# Shaping a nanobody against ribosomal protein bL21

The starting design is a nanobody that lays its CDR3 loop along a strand and an adjoining loop of its target, large ribosomal subunit protein bL21 from Chlamydia trachomatis serovar L2. All structures and changes in binding described here are computed, and none has been checked by measurement.

Target sequence: MEPYAVIQTGNKQYQVRKGDVIDVELLDGISEENKEVLFQDVLFTFDGEKASVGAPTVGNAVVKGELVSFVRGEKVVAYKYKKRKNYHKKIGHRQNYLRVKISDLVM

Starting nanobody: QVQLVESGGGSVQAGGSLRLSCAASGSTSTIGQYGWFRQAPGKEREGVAALVTKIGEPYYADSVKGRFTVSLDNAKNTVYLQMNSLKPEDTALYYCAAARIVLLGSLDPEDFAYWGQGTQVTVSA

The two are predicted to dock like this:
């Protein structure tokens, strides 16, 4: 059975294997020059034979990923008089995501 | 929310040493990486050092390698910057910063979410 881990980031959990692509919530700003992301909050690991359960995290386990792209979520936009006045004030916020390819599970 | 308060700045002669401290408070368990940044008058803020909190991996700007050391005391939630062999060009306002997402090797201010108010370091010739 293939190795996998469960990580927590942005108050969400992700079950990941090497080669998986996940979209994680952008918690901070980010420059596009940095390509390697490290996930340190690992809740569970399976190495192919043995499982380890975190209490609350599995010590010394990390998951590495490569930044693939900076993905924008769906905008929530409040419009005011758009139809009648040709008034368009973009009052919104957007959930931004990092698209990350999992490169290594370090158990 | 995370609050960062720097201390330890001051004036020193070239060749001297200073140790900066950054006390972190609030939701510090969510912090994956700390950084030290500096800004000289008329210049852009630049990265000096960063430290990944759990694996303890440091990263340094080339201009300070071998002279500066970043460290973390987890029990006190305090990040240190030991600055040795100081030069006049190290004169700047030094900021502590923190990020929840770890971008390995990053010294880009845009990658850090929380910032202190800064502590002045002045190195005289």
């Amino acid at each position: 059975m293939e190795p996998y881990a469960v990580i927590q980031t942005g108050n969400k959990q992700y079950q990941v294997r090497k080669g998986d692509v996940i979209d994680v919530e952008l918690l901070d700003g980010i420059s596009e020059e940095n390509k390697e992301v490290l996930f340190q909050d690992v809740l569970f690991t399976f190495d192919g034979e043995k499982a380890s359960v975190g209490a609350p995290t599995v010590g010394n386990a990390v998951v590495k990923g490569e930044l693939v792209s900076f993905v924008r979520g769906e905008k929530v936009v409040a419009y005011k008089y758009k139809k009648r006045k040709n008034y368009h004030k973009k009052i919104g916020h957007r959930q931004n995501y990092l698209r990350v390819k999992i490169s290594d599970l370090v158990m | 929310q995370v609050q960062l308060v720097e201390s330890g700045g001051g004036s020193v002669q070239a060749g001297g040493s200073l140790r900066l401290s950054c006390a972190a408070s609030g939701s510090t368990s969510t912090i994956g990486q700390y950084g030290w940044f500096r800004q000289a008058p008329g210049k852009e803020r630049e990265g000096v050092a960063a430290l990944v909190t759990k694996i303890g991996e440091p990263y340094y700007a080339d201009s300070v390698k071998g002279r500066f050391t970043v460290s973390l005391d987890n029990a006190k939630n305090t990040v240190y910057l030991q600055m040795n062999s100081l030069k006049p060009e190290d004169t700047a306002l030094y900021y502590c910063a923190a990020a929840r997402i770890v971008l390995l090797g990053s010294l880009d201010p845009e990658d850090f979410a929380y910032w202190g108010q800064g502590t002045q370091v002045t190195v005289s010739a």

Numbering is sequential along each chain and follows no antibody scheme. In CDR3, Val102 and Leu104 pair their backbones with target Leu38 and Glu36, while Ile101 and Leu103 meet largely hydrophobic side chains. The binder's Arg100 forms a salt bridge with target Asp28, and CDR1 and CDR2 converge on target Gln40. Each round makes substitutions in the baseline, the best nanobody so far, and is judged against it.

## Round 1: p.Ala113Gly

Ala113, late in CDR3, rests its methyl group against target Asp28. Removing that group is predicted to boost binding, and Gly113 enters the baseline. Glycine only grazes the aspartate, so the gain may reflect less crowding or a freer backbone.

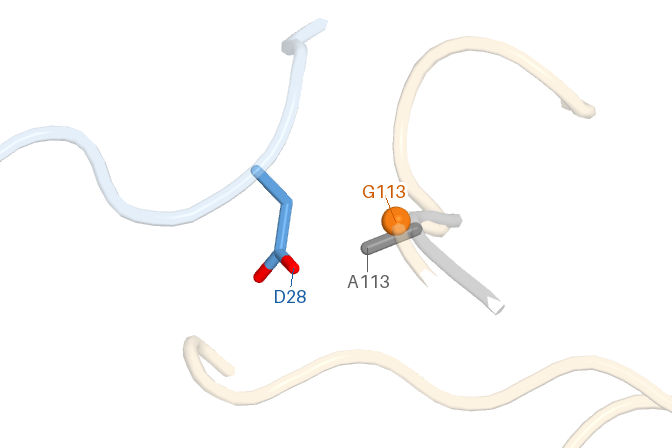
The p.Ala113Gly site beside target Asp28, with the old side chain in gray, the new residue in orange and the target in blue. Dashes in these pictures mark polar contacts in a single prediction; the discussion ignores those that don't recur across predictions.

## Round 2: p.Leu104Phe

Leu104 pairs with the backbone of target Glu36 and leans against both it and Leu38. With phenylalanine here, the nanobody is far less likely to bind, by the model, and leucine stays. The variant cannot be placed reliably; perhaps the rigid ring is too bulky for the strand pairing.

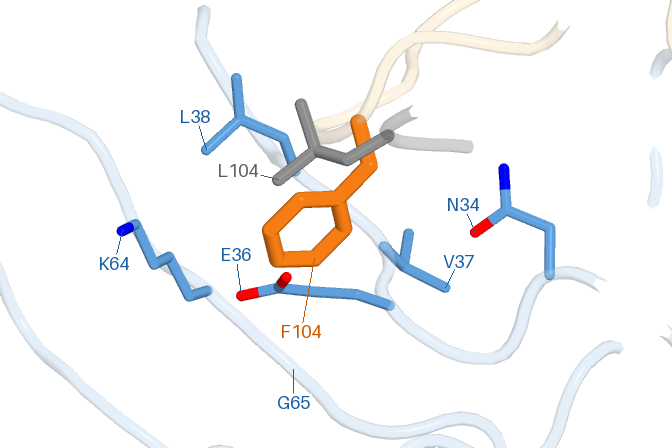
p.Leu104Phe overlaid on the earlier pose, near target Glu36, Leu38 and Lys64.

## Round 3: p.Gly113Ser

Serine adds a small polar side chain where Gly113 skims target Asp28. This is predicted to diminish binding, so glycine remains. Ser113 does hydrogen-bond to the aspartate, but the bond apparently fails to repay the cost of a side chain here.

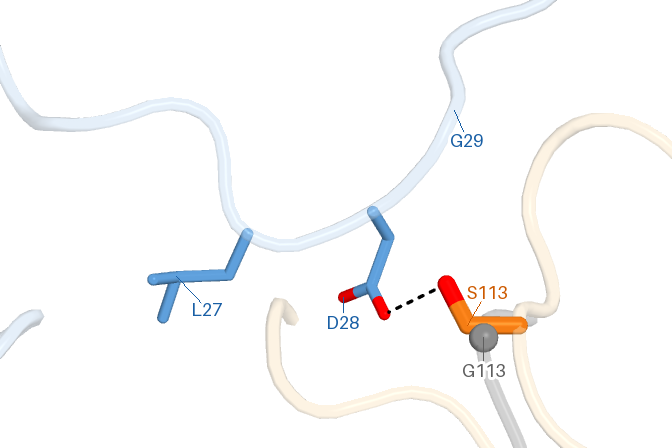
p.Gly113Ser with target Leu27, Asp28 and Gly29.

## Round 4: p.Ile55Val + p.Asp111Glu + p.Gly113Ser

In CDR2, the backbone of Ile55 hydrogen-bonds to target Gln40. In CDR3, Asp111 touches target Ile30 and hydrogen-bonds to Ser31, while the binder's Gly113 brushes target Asp28. The combination is predicted to diminish binding sharply and is dropped. No dependable pose emerges. The longer glutamate may misplace its carboxylate, though its effect is not isolated.

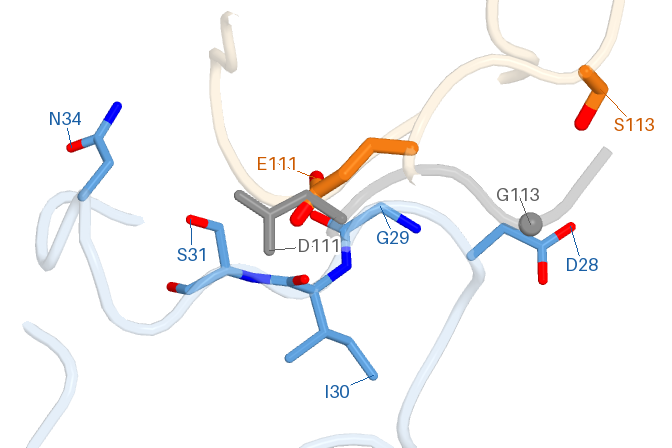
p.Asp111Glu + p.Gly113Ser near target Asp28, Ile30 and Ser31.

## Round 5: p.Leu103Phe + p.Glu110Lys

Leu103 lies against target Ile30, Asn34 and Val37, and CDR3's Glu110 makes backbone hydrogen bonds with target Gly29 and Ile30. The variant is more likely to bind, by the model, and both substitutions are carried forward.

Phe103 nestles among target Ile30, Lys35, Val37 and Leu98. Lys110 keeps the backbone bond to target Ile30 and touches Ser31, and the binder's Asp111 gains a salt bridge to target Lys35. Fuller hydrophobic packing and less negative charge beside an acidic loop could each contribute.

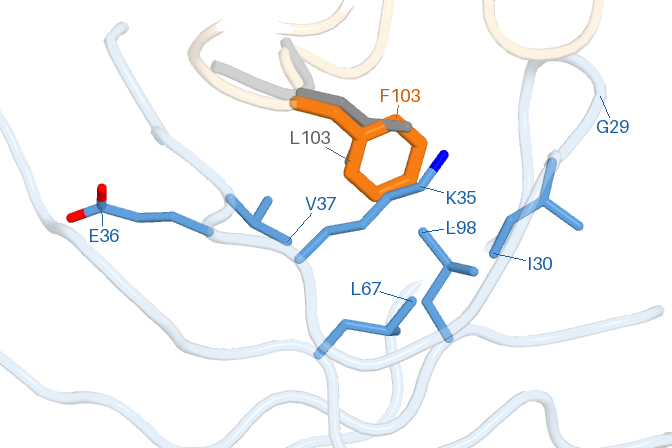
p.Leu103Phe among target Ile30, Lys35, Val37 and Leu98.

## Round 6: p.Arg100Val + p.Phe103Tyr + p.Asp111Tyr

Arg100 holds target Leu27 and Asp28, Phe103 covers the hydrophobic patch around target Val37, and Asp111 bonds to target Ser31 and Lys35. By the model, this variant is much less likely to bind, and the baseline stands. Its placement is uncertain, plausibly because both salt bridges lose a partner while a hydroxyl enters a nonpolar site.

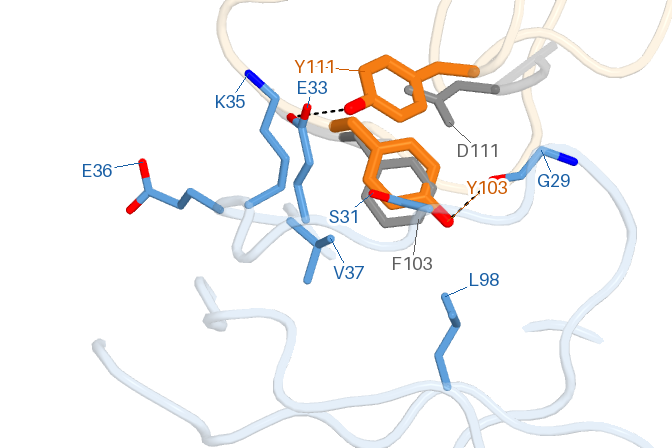
p.Phe103Tyr + p.Asp111Tyr near target Ser31, Lys35, Val37 and Leu98.

## Round 7: p.Val102Lys + p.Asp111Asn + p.Gly113Ser

Val102 pairs with and rests on target Leu38, Asp111 bridges to target Lys35, and Gly113 borders target Asp28. Together the substitutions are predicted to diminish binding greatly, and none is kept. With no trustworthy pose, the suspects include a new charge beside leucine, a neutralized salt bridge and the serine already disfavored alone.

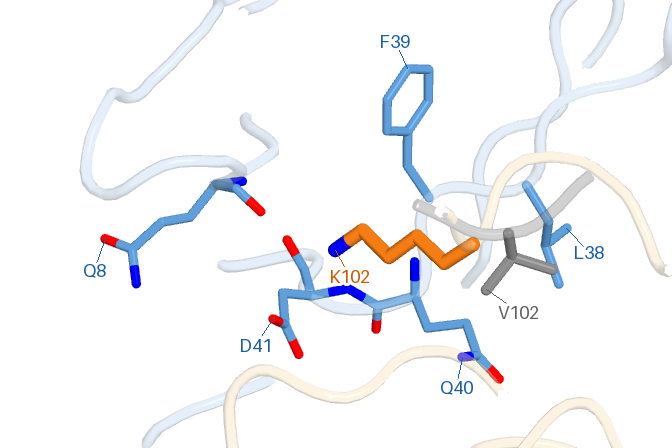
p.Val102Lys overlaid on the earlier pose, near target Leu38, Phe39 and Gln40.

## Round 8: p.Ile101Lys

Ile101 contacts target Leu27, and its backbone hydrogen-bonds to target Asp28. Lysine makes the nanobody far less likely to bind, by the model, and is discarded. No settled pose results, probably because a charged group is costly to bury against hydrophobic residues.

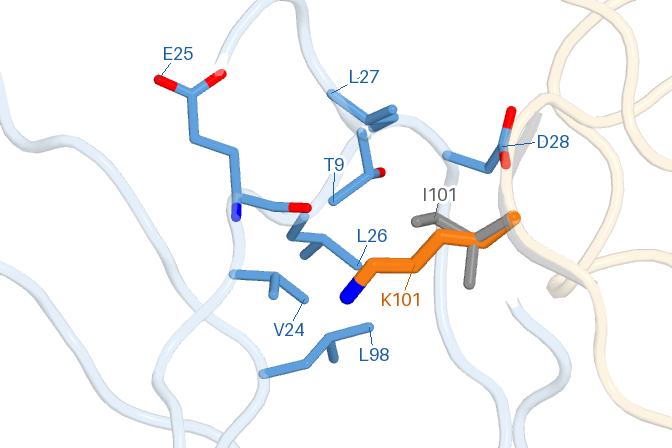
p.Ile101Lys overlaid on the earlier pose, near target Leu27, Asp28 and Leu98.

## Round 9: p.Gln33Tyr + p.Ile55Thr + p.Ile101Met

CDR1's Gln33 has no lasting target contact, Ile55 now meets target Leu38 as well as Gln40, and Ile101 sits against target Leu27. The trio is predicted to boost binding and joins the baseline.

Met101 keeps its predecessor's contacts and also reaches target Leu98. The binder's Tyr33 finds no steady partner, and Thr55 only skims target Gln40 and Val62. Methionine's flexible, nonpolar reach is a plausible explanation, but the credit cannot be assigned to one substitution.

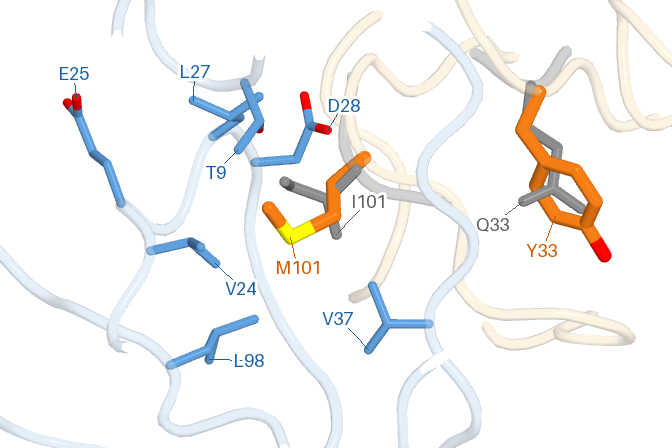
p.Ile101Met + p.Gln33Tyr, with target Leu27, Asp28, Val37 and Leu98.

## Round 10: p.Gly32His + p.Phe103His + p.Tyr114Arg

The backbone of CDR1's Gly32 hydrogen-bonds to target Gln40, Phe103 occupies the hydrophobic patch, and Tyr114 grazes target Asp28. These substitutions are predicted to diminish binding severely and are set aside. The pose is unresolved. Polar histidine may suit the patch poorly, although either other change could also matter.

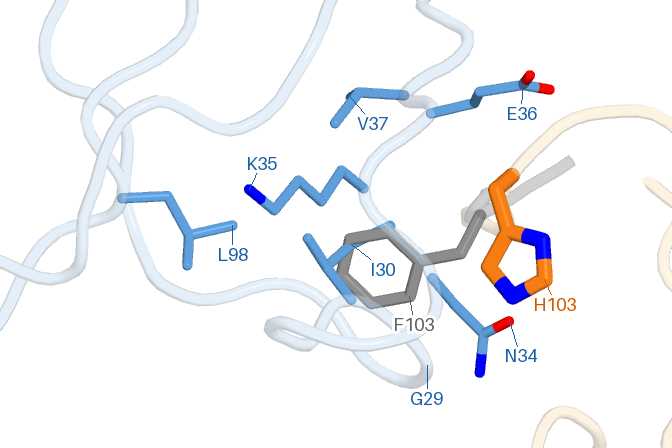
p.Phe103His with target Ile30, Lys35, Val37 and Leu98.

## Round 11: p.Leu104Phe + p.Lys110His

Leu104 lies along target Glu36 and Leu38, and Lys110 engages target Ile30 and Ser31. The variant is much less likely to bind, by the model, leaving the baseline unchanged. It has no reliable placement, echoing round 2 and suggesting that Phe104 could account for the loss.

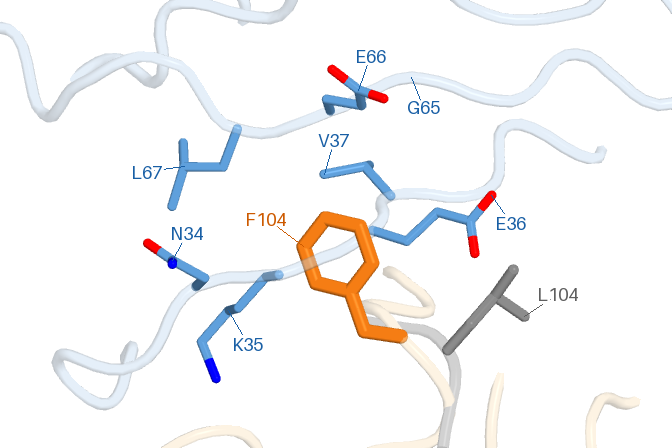
p.Leu104Phe overlaid on the earlier pose, near target Lys35, Glu36 and Val37.

## Round 12: p.Phe103Glu + p.Asp111Asn

Phe103 and Asp111 both meet target Lys35, one within the hydrophobic patch and the other through a salt bridge. Replacing them this way is predicted to diminish binding steeply, so both stay. No clear pose is found; a carboxylate probably fares badly in the patch, and neutral asparagine cannot form the bridge.

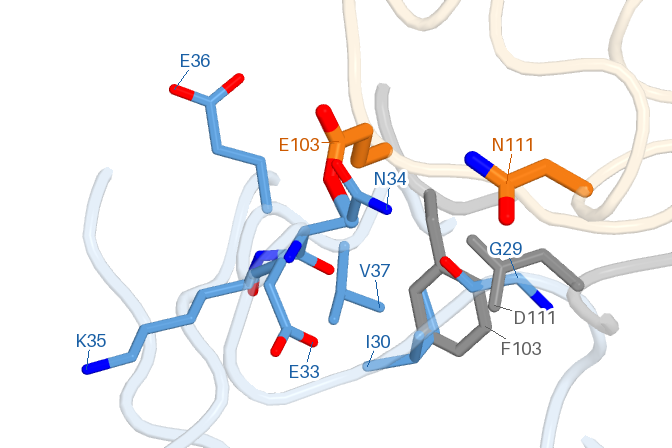
p.Phe103Glu + p.Asp111Asn near target Ile30, Lys35 and Val37.

## Round 13: p.Phe103Arg + p.Asp108Glu + p.Gly113Pro

Phe103 fills the patch, CDR3's Asp108 touches target Ser31 near the like-charged Glu33, and Gly113 brushes target Asp28. By the model, the result is far less likely to bind, and it is not retained.

Arg103 merely grazes target Glu36, Glu108 has no steady contact, and Pro113 presses against target Asp28. Lys110's backbone bond, Asp111's salt bridge and Lys54's contact with target Asn60 all disappear, suggesting a broad loosening of the interface.

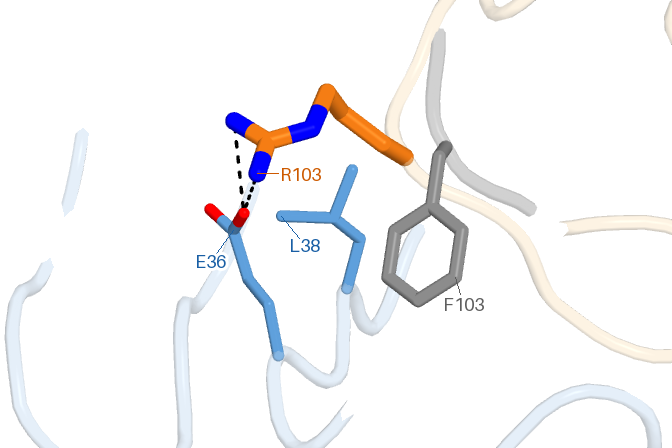
p.Phe103Arg near target Glu36 and Leu38, with the old binder overlaid on the new pose.

## Round 14: p.Thr55Val + p.Asp108Asn + p.Asp111Tyr

Thr55 skims target Gln40 and Val62. Asp108 and Asp111 both meet target Ser31, the latter also bridging to Lys35. The set is predicted to diminish binding greatly and is dropped.

Val55 keeps the same light contacts, while Asn108 disengages. Tyr111 lies against target Ile30, Ser31 and Lys35 without the former polar bonds, and both Phe103 and Lys110 lose target Ile30. The aspartate at 111 may therefore help seat its neighbors.

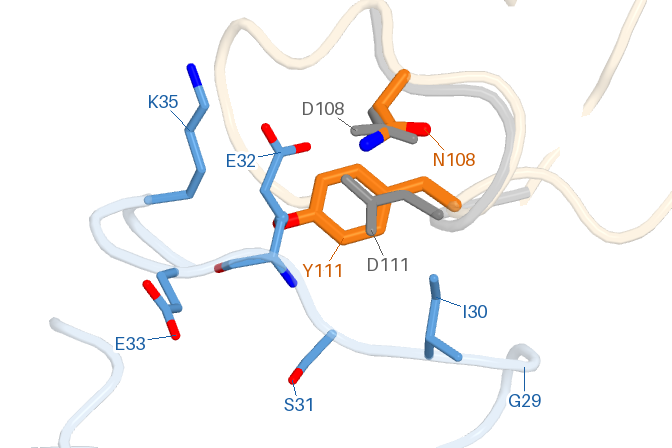
p.Asp111Tyr + p.Asp108Asn near target Ile30, Ser31, Glu33 and Lys35.

## Round 15: p.Asp111Tyr + p.Gly113Tyr

Tyrosines replace Asp111, the partner of target Ser31 and Lys35, and Gly113, beside target Asp28. This nanobody is much less likely to bind, by the model, and the baseline holds.

Tyr111 rests on target Lys35 and Tyr113 on target Asp28. Met101 gains target Leu26, but Asp108 loses target Ser31, and Phe103 and Lys110 again lose target Ile30. Aromatic contact seems a poor exchange for the aspartate's polar bonds.

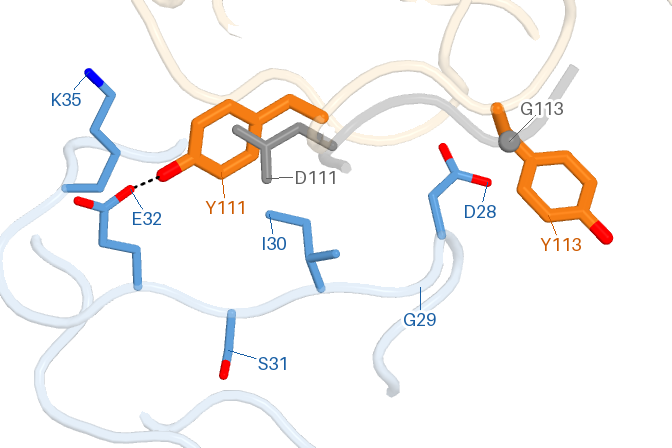
p.Asp111Tyr + p.Gly113Tyr near target Asp28, Ser31 and Lys35.

## Round 16: p.Asp108Tyr

Asp108 touches target Ser31, with its negative charge close to target Glu33. Tyrosine is predicted to leave binding about unchanged and is not adopted. Its ring contacts both residues and removes the like-charge pairing, so the contacts do not explain the absence of a gain.

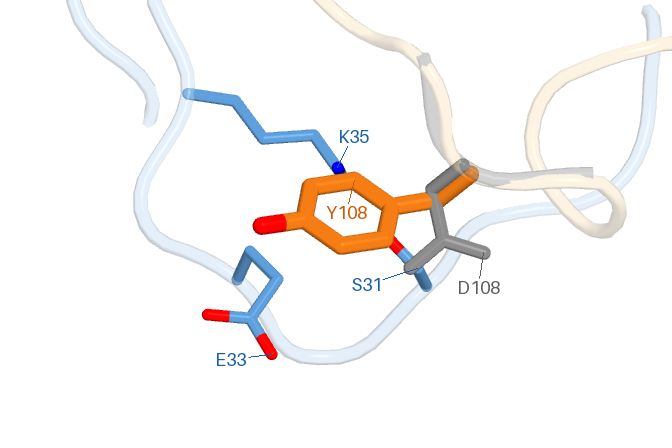
p.Asp108Tyr with target Ser31, Glu33 and Lys35.

## Round 17: p.Gly113Tyr

Gly113, in faint contact with target Asp28, now changes to tyrosine alone. The substitution is predicted to diminish binding, and glycine stays. The ring leans on the aspartate and Met101 gains target Leu26, yet space or backbone freedom seems to matter more. The larger loss in round 15 points to an added cost from p.Asp111Tyr.

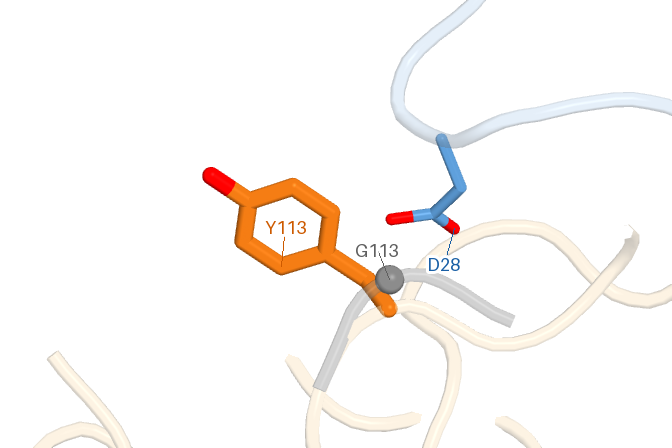
p.Gly113Tyr beside target Asp28.

## Round 18: p.Phe112Trp

Phe112 in CDR3 makes only glancing contact with target Asp28. With tryptophan, the design is far less likely to bind, by the model, so phenylalanine is kept. No pose can be trusted. Target contacts hardly explain this; the larger ring may disturb the shape of CDR3 itself.

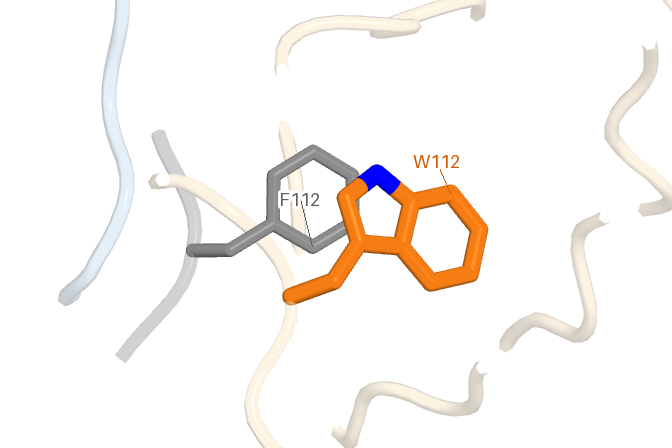
p.Phe112Trp, with no target residue near enough to be drawn.

## The resulting design

The best design is the baseline from round 9, carrying p.Gln33Tyr + p.Ile55Thr + p.Ile101Met + p.Leu103Phe + p.Glu110Lys + p.Ala113Gly. By the model, it is far more likely to bind than the starting nanobody, and its interface is predicted with confidence.

Final nanobody: QVQLVESGGGSVQAGGSLRLSCAASGSTSTIGYYGWFRQAPGKEREGVAALVTKTGEPYYADSVKGRFTVSLDNAKNTVYLQMNSLKPEDTALYYCAAARMVFLGSLDPKDFGYWGQGTQVTVSA

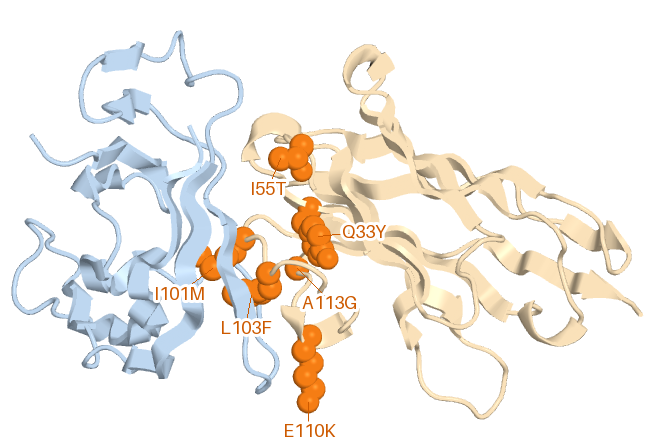
The final complex, with the target in pale blue, the binder in pale orange and side chains that differ from the start as orange spheres.

## What this target wants from a binder

The predictions favor a hydrophobic CDR3 stretch paired with the target strand. Val102 and Leu104 supply backbone bonds to target Leu38 and Glu36, while Met101 and Phe103 cover target Leu27, Ile30, Val37 and Leu98.

Polar anchors surround this core in the favored design: Arg100 at target Asp28, the Lys110 backbone at target Ile30, and the short, acidic Asp111 at target Ser31 and Lys35. The binder's Gly32, Thr53 and Lys54 hold target Gln40. Glycine does best among the residues tried at 113, while position 108 tolerates tyrosine.

The predictions disfavor lysine at binder position 101, phenylalanine at 104 and tryptophan at 112. Polar or charged residues at 102 and 103 and replacements of Asp111 also fare poorly, although these appear only alongside other substitutions.